The starting design was an 81-residue minibinder set against an ImmA/IrrE family metallo-endopeptidase from the Patescibacteria group. Its second strand paired with a target strand, while its third helix lay across a neighbouring, largely nonpolar surface. All structures here were computed, and every statement about binding is a prediction drawn from them rather than a measurement.

Target sequence: MPQLALREIEKIEFVAERLQGIGGGGKLGDTSWEPETGRAIVRTYLHISELNEKEHETIVHEVGHEIFLKLLTSEEKSAWGELYKESGDWFVSGRAIRSSEEDFCECFRIFFTSRVRIFAKRGSQKYNFMKNVVKRLEKMS

Starting design: MSRRESPRLALAAVDLLARYGFVPEIDPRTGAVRGVRRLSGDPEREYRRARRLARRLSPSALRRLVYLARIVDFLHRMAQR

Binder residues R34, V36 and R38 made backbone hydrogen bonds to target F14, I12 and E10, respectively. The helix ran from target I48 and F14, past H56 and I59, to L6 and M1. Each design was compared with its parent sequence, the best obtained up to that point.

The first design carried R34E, at the backbone link to target F14, and H76Y, where histidine rested on target L6. Predicted binding was essentially unchanged, and neither edit was kept. Both contacts persisted, plausibly because a backbone bond can survive a charge reversal and one ring can stand in for another.

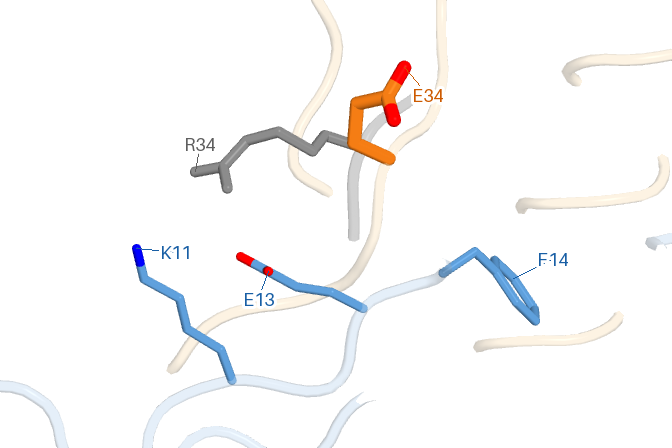
R34E is shown near target K11, E13 and F14, with the old side chain gray, the new one orange and target residues blue. Here and below, any dashes link polar atoms that lie close in one sampled model; the text goes by what most predictions agree on, which may be fewer bonds.

R34Q was combined with R38L and F74H. Besides the strand pairing at both arginines, R38 had bonded to the backbone of target L6, R7 and I9, while F74 had touched target H56. Predicted binding was weaker. The complex could not be modelled reliably, so no contacts were available to explain why.

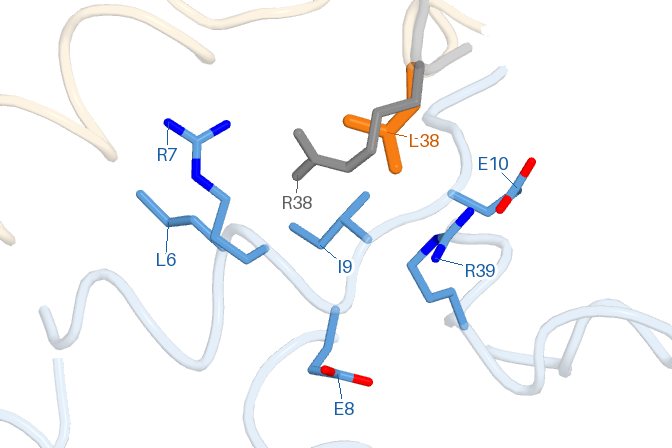
R38L is shown with target L6 through E10 and R39.

L68I altered the leucine lying against target F14, and H76Y the histidine against target L6. Predicted binding was much stronger, and this design became the parent sequence. Both new residues kept those partners, while binder R64 gained a hydrogen bond to the target F14 backbone and a few packing contacts shifted elsewhere. Isoleucine branches closer to the backbone than leucine and may have reseated the helix, although neither edit was tested alone.

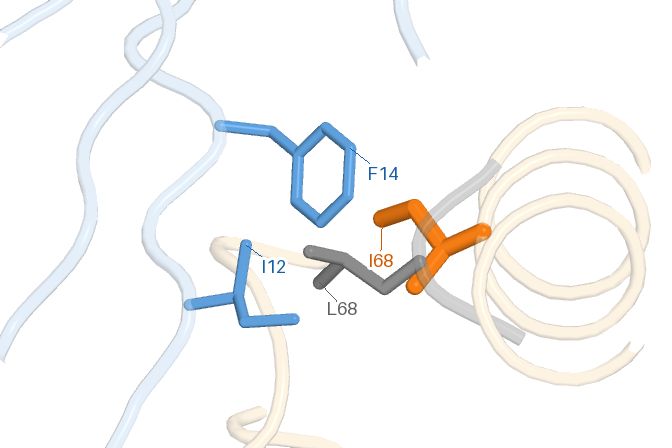
L68I is shown beside target I12 and F14.

Next came F22H, R34E and F74S, at residues that met target I9, the F14 backbone and H56, respectively. The result was stronger predicted binding, and all three edits entered the parent sequence. H22 only grazed target L6, E34 preserved the strand pairing, and S74 hydrogen-bonded to target H56. Binder R38 also exchanged some backbone bonds for a salt bridge with target E8. The new polar pairings may have helped, but the gain belonged to the edits as a group.

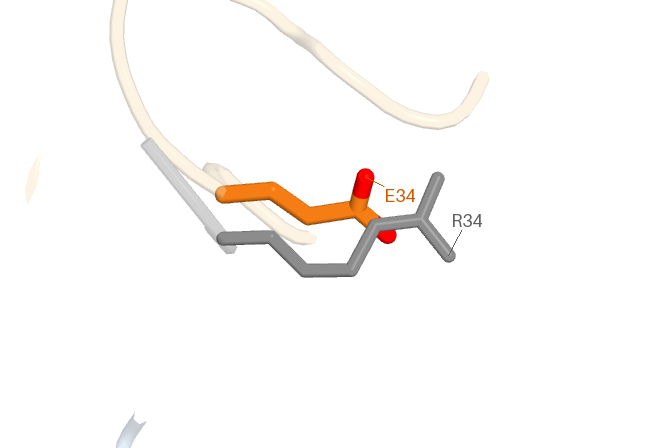
R34E is shown with no target residue near enough to be drawn.

E34I changed the residue paired with target F14, while M78I replaced a methionine that reached target M1, H56, V60 and F112. Predicted binding weakened. The backbone bonds survived, but I78 retained only target M1 and F112, suggesting that a short, branched side chain could not span the patch as flexible methionine had.

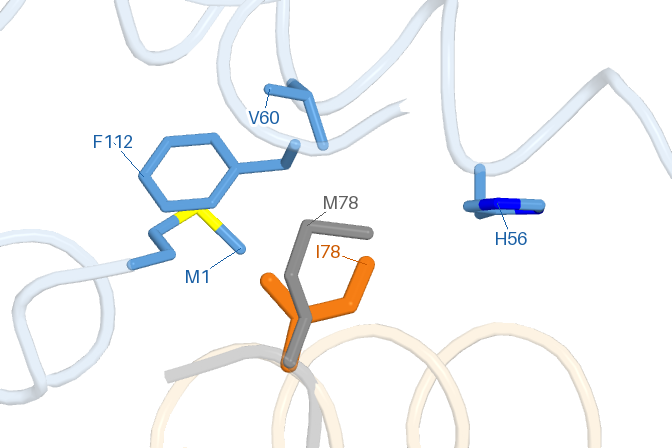
M78I is shown among target M1, H56, V60 and F112.

Another design joined E34I to V36Y and R64M. E34 and V36 had paired with target F14 and I12, and R64 had both leaned on F14 and bonded to its backbone. Predicted binding was far weaker. Although the strands stayed paired and Y36 added contact with target F14, M64 lay against target I48 and L51 instead, and binder Y67 lost a hydrogen bond to target E55. Extra nonpolar contact apparently did not repay the lost polar bonds.

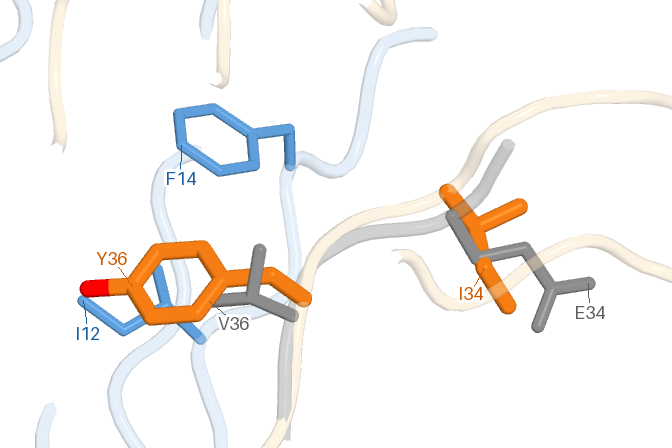
V36Y and E34I are shown with target I12 and F14.

R38H replaced the arginine that engaged target R7 through E10, and I68V shortened the side chain on target F14. Much weaker predicted binding followed, with no dependable placement of the binder. Histidine lacks the reach and usually the charge of arginine, a possible cause that could not be separated from the valine edit.

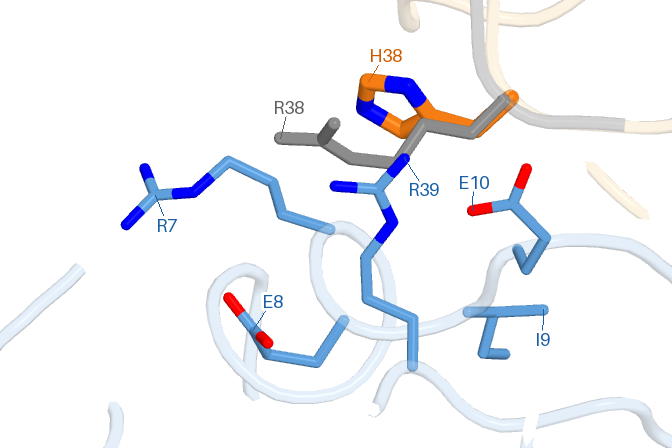
R38H is shown with target R7 through E10 and R39.

R64A and I68V both changed residues in contact with target F14. Together they left predicted binding far weaker. V68 still touched that phenylalanine, but A64 had no lasting partner, and the bond from binder Y67 to target E55 disappeared. Trimming both side chains probably loosened this end of the helix.

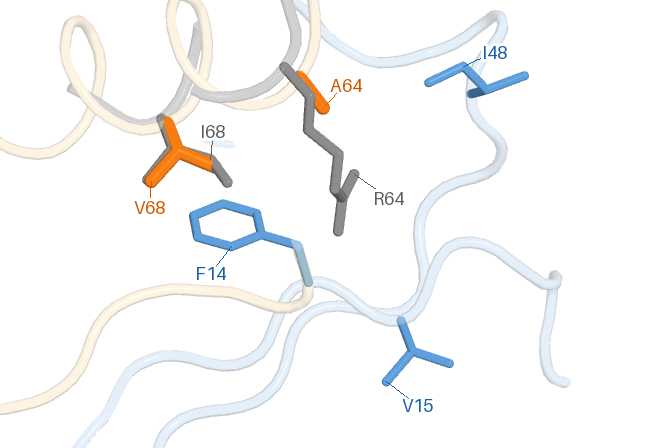
R64A and I68V are shown near target F14, V15 and I48.

R38N, at the salt bridge to target E8, was paired with L75F, where leucine sat among target L6, H56 and I59. Predicted binding weakened sharply. N38 held only target E10. F75 touched a broader patch, including target M1, I9, V60 and V63, but binder S74 lost its bond to target H56. The shorter residue at 38, the bulkier ring at 75, or both may have been responsible.

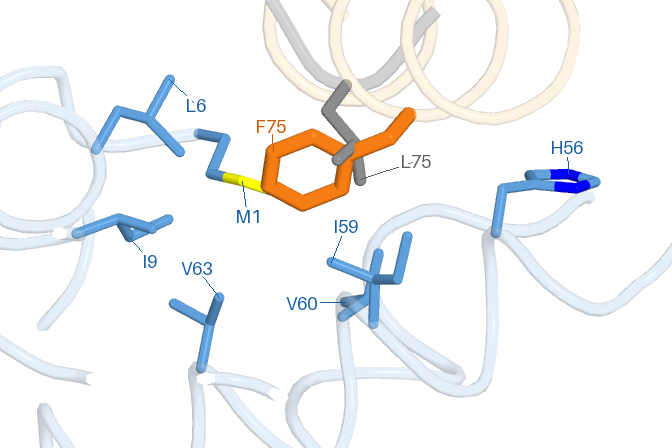
L75F is shown among target M1, L6, I9, H56, I59, V60 and V63.

Y20H changed a first-helix tyrosine that just brushed target R7, and E34S changed the strand partner of target F14. Predicted binding stayed about level, so the parent sequence was retained. H20 remained peripheral and S34 kept the backbone bond, consistent with position 34 contributing mainly through its main chain.

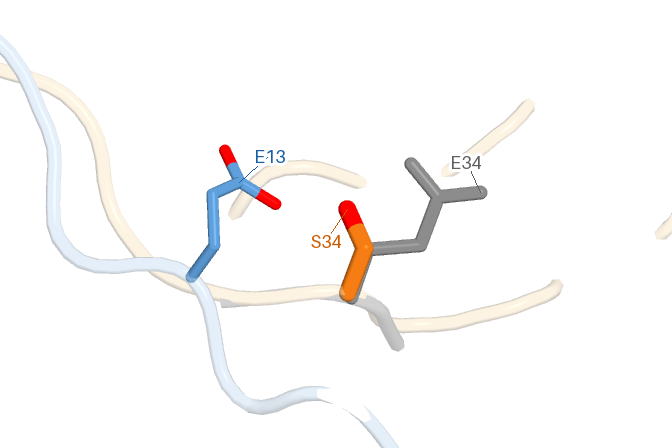
E34S is shown near target E13.

R64Y and Y67G edited successive helical turns, where R64 held target F14 and Y67 touched target L51 and bonded to E55. This design was predicted to bind much more weakly. Y64 kept the F14 interactions and added target I48 and L51, whereas G67 scarcely reached L51. Glycine removes the side chain and tends to destabilize helices, making it a likely contributor, though the salt bridge from binder R38 to target E8 also vanished.

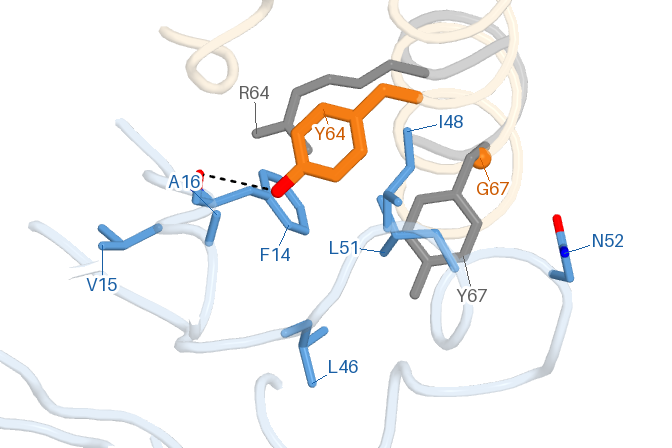
R64Y and Y67G are shown with target residues including F14, I48 and L51.

I71L, L75A and A79L ran along one helical face. I71 had contacted target F14 and E55, L75 target L6, H56 and I59, and A79 target M1 and Q3. Predicted binding was much weaker, and the binder's position was uncertain. A cavity at 75 and crowding at 79 were conceivable, but no contacts could confirm either.

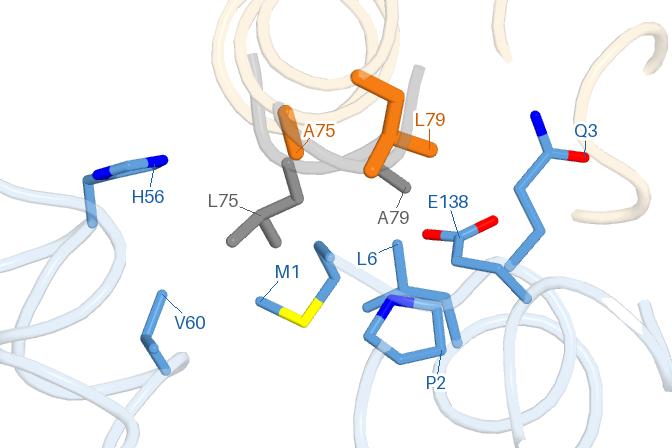
A79L and L75A are overlaid on the parent's pose, near target residues including M1, Q3, L6 and H56.

Valine was then placed at two sites, through I68V against target F14 and L75V against target L6, H56 and I59. The pair weakened predicted binding greatly. V68 kept its partner, but V75 no longer reached target L6, and the polar links to target E8 and H56 were lost. The smaller side chains probably filled the interface less completely.

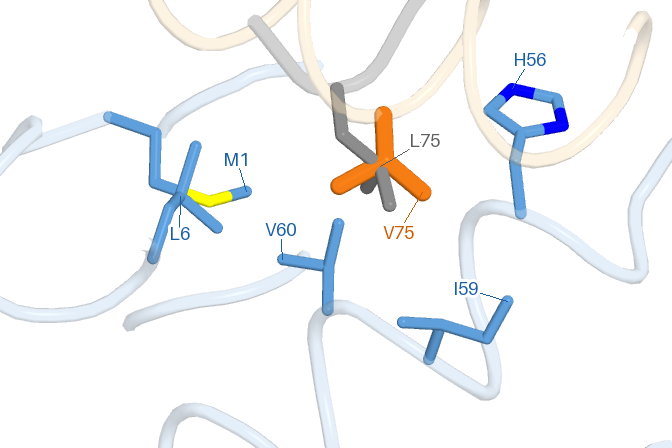
L75V is shown among target M1, L6, H56, I59 and V60.

In the design carrying R70I, I71R and S74A, the original R70 had no regular partner, I71 lay on target F14 and E55, and S74 bonded to target H56. Predicted binding came out weaker. I70 remained unengaged and A74 hardly met H56, while R71 formed a salt bridge with target E55 and hydrogen bonds to H56 and the N52 backbone. These bonds may not have offset the lost F14 packing and the cost of partly burying a charge.

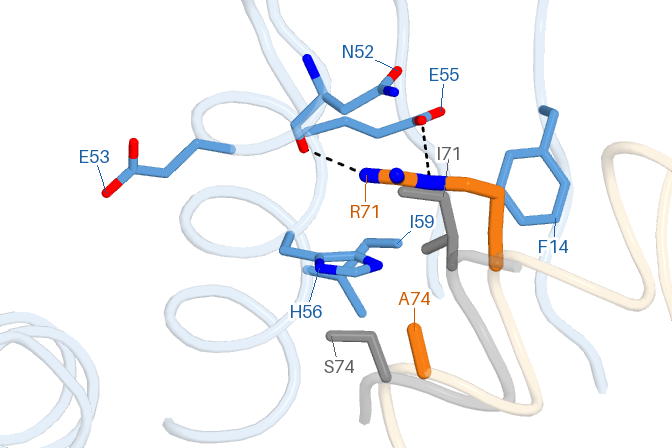
I71R and S74A are shown with target residues including F14, N52, E55 and H56.

E25K reversed a first-strand charge close to the similarly charged target E13, and I68W enlarged the residue on target F14. Predicted binding became far weaker. K25 formed a salt bridge with E13 but lay near the positive target K11. W68 spread over target I12, E13 and F14, while binder R64 lost its hydrogen bond to F14 and binder I71 its packing there. The large ring seemed to displace its neighbours.

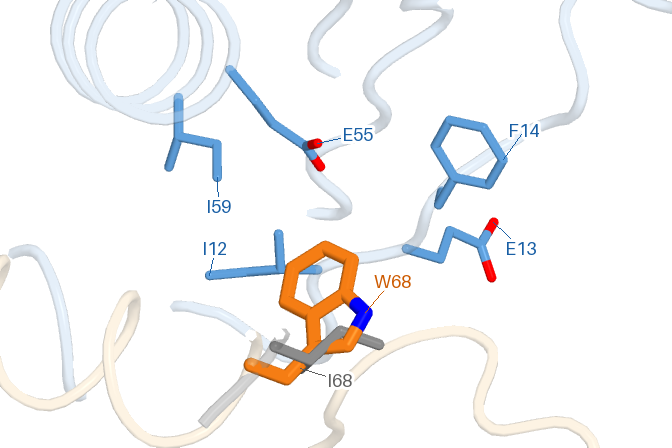
I68W is shown with target I12, E13, F14, E55 and I59.

S74A, at the hydrogen bond to target H56, was combined with A79M, where alanine nestled against target M1 and Q3. The prediction was for much weaker binding. A74 touched H56 without bonding to it, M79 met target L6 in place of Q3, and the salt bridge to target E8 disappeared. Loss of the hydroxyl, added bulk near the helix end, or both could have disturbed the fit.

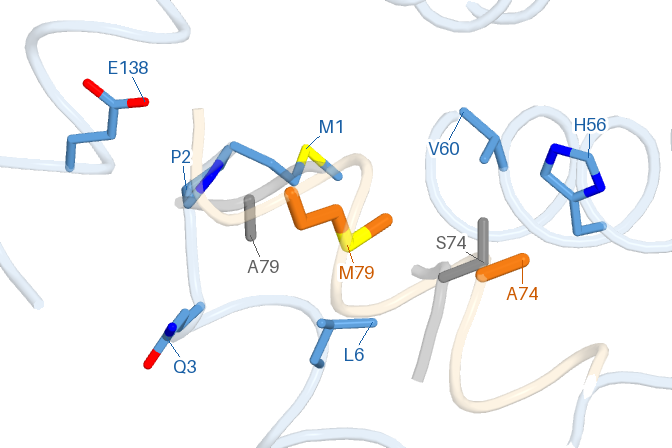
A79M and S74A are shown with target residues including M1, Q3, L6 and H56.

R38I replaced the arginine spanning target R7 through E10, and Y76L the tyrosine covering target Q3, L6 and R7. Predicted binding proved far weaker. I38 retained only target E10, and L76 gave up target R7. As with asparagine at 38, the backbone pairing survived, suggesting that the arginine side chain supplied something that pairing alone could not.

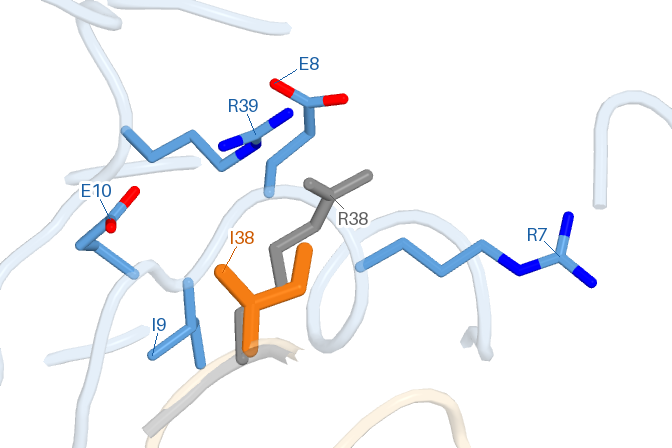
R38I is shown with target R7 through E10 and R39.

The best design overall was the fourth, which carried F22H, R34E, L68I, F74S and H76Y. Its interface was modelled with confidence, and its predicted binding was much stronger than that of the starting design.

Final sequence: MSRRESPRLALAAVDLLARYGHVPEIDPRTGAVEGVRRLSGDPEREYRRARRLARRLSPSALRRLVYIARIVDSLYRMAQR

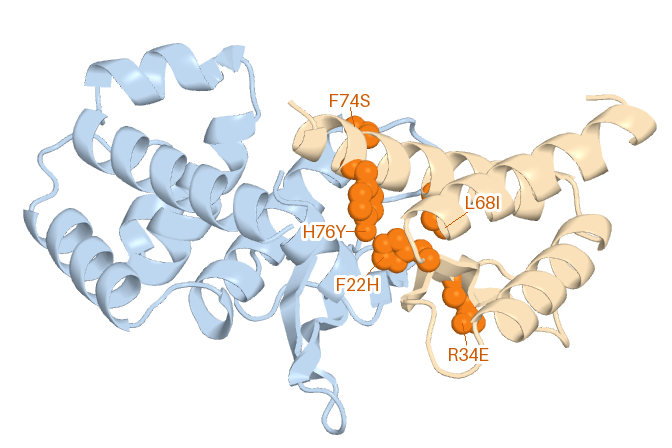
The whole final complex is shown with the target pale blue, the binder pale orange and the side chains that differ from the start as orange spheres.

For this target, the predictions favored a binder strand paired with target E10, I12 and F14, with arginine at binder position 38 to reach target E8 and the R7 backbone. Position 34 accepted several polar side chains. On the binder helix, they favored R64, I68 and I71 around target F14, with Y67 and S74 offering hydrogen bonds to target E55 and H56. Farther along, the preferred set was a medium-sized nonpolar L75, an aromatic Y76, a flexible M78 and a small A79, covering the surface around target M1, L6, I59 and V60.

Because edits came in groups, these individual preferences remained inferences. The predictions disfavored designs that replaced binder R38, R64 or Y67, shrank or enlarged the side chains at 68 and 75, put a charge at 71, shortened M78 or added bulk at 79. Side chains that fitted while preserving their neighbours' polar bonds were predicted to serve better than those that simply touched more of the target.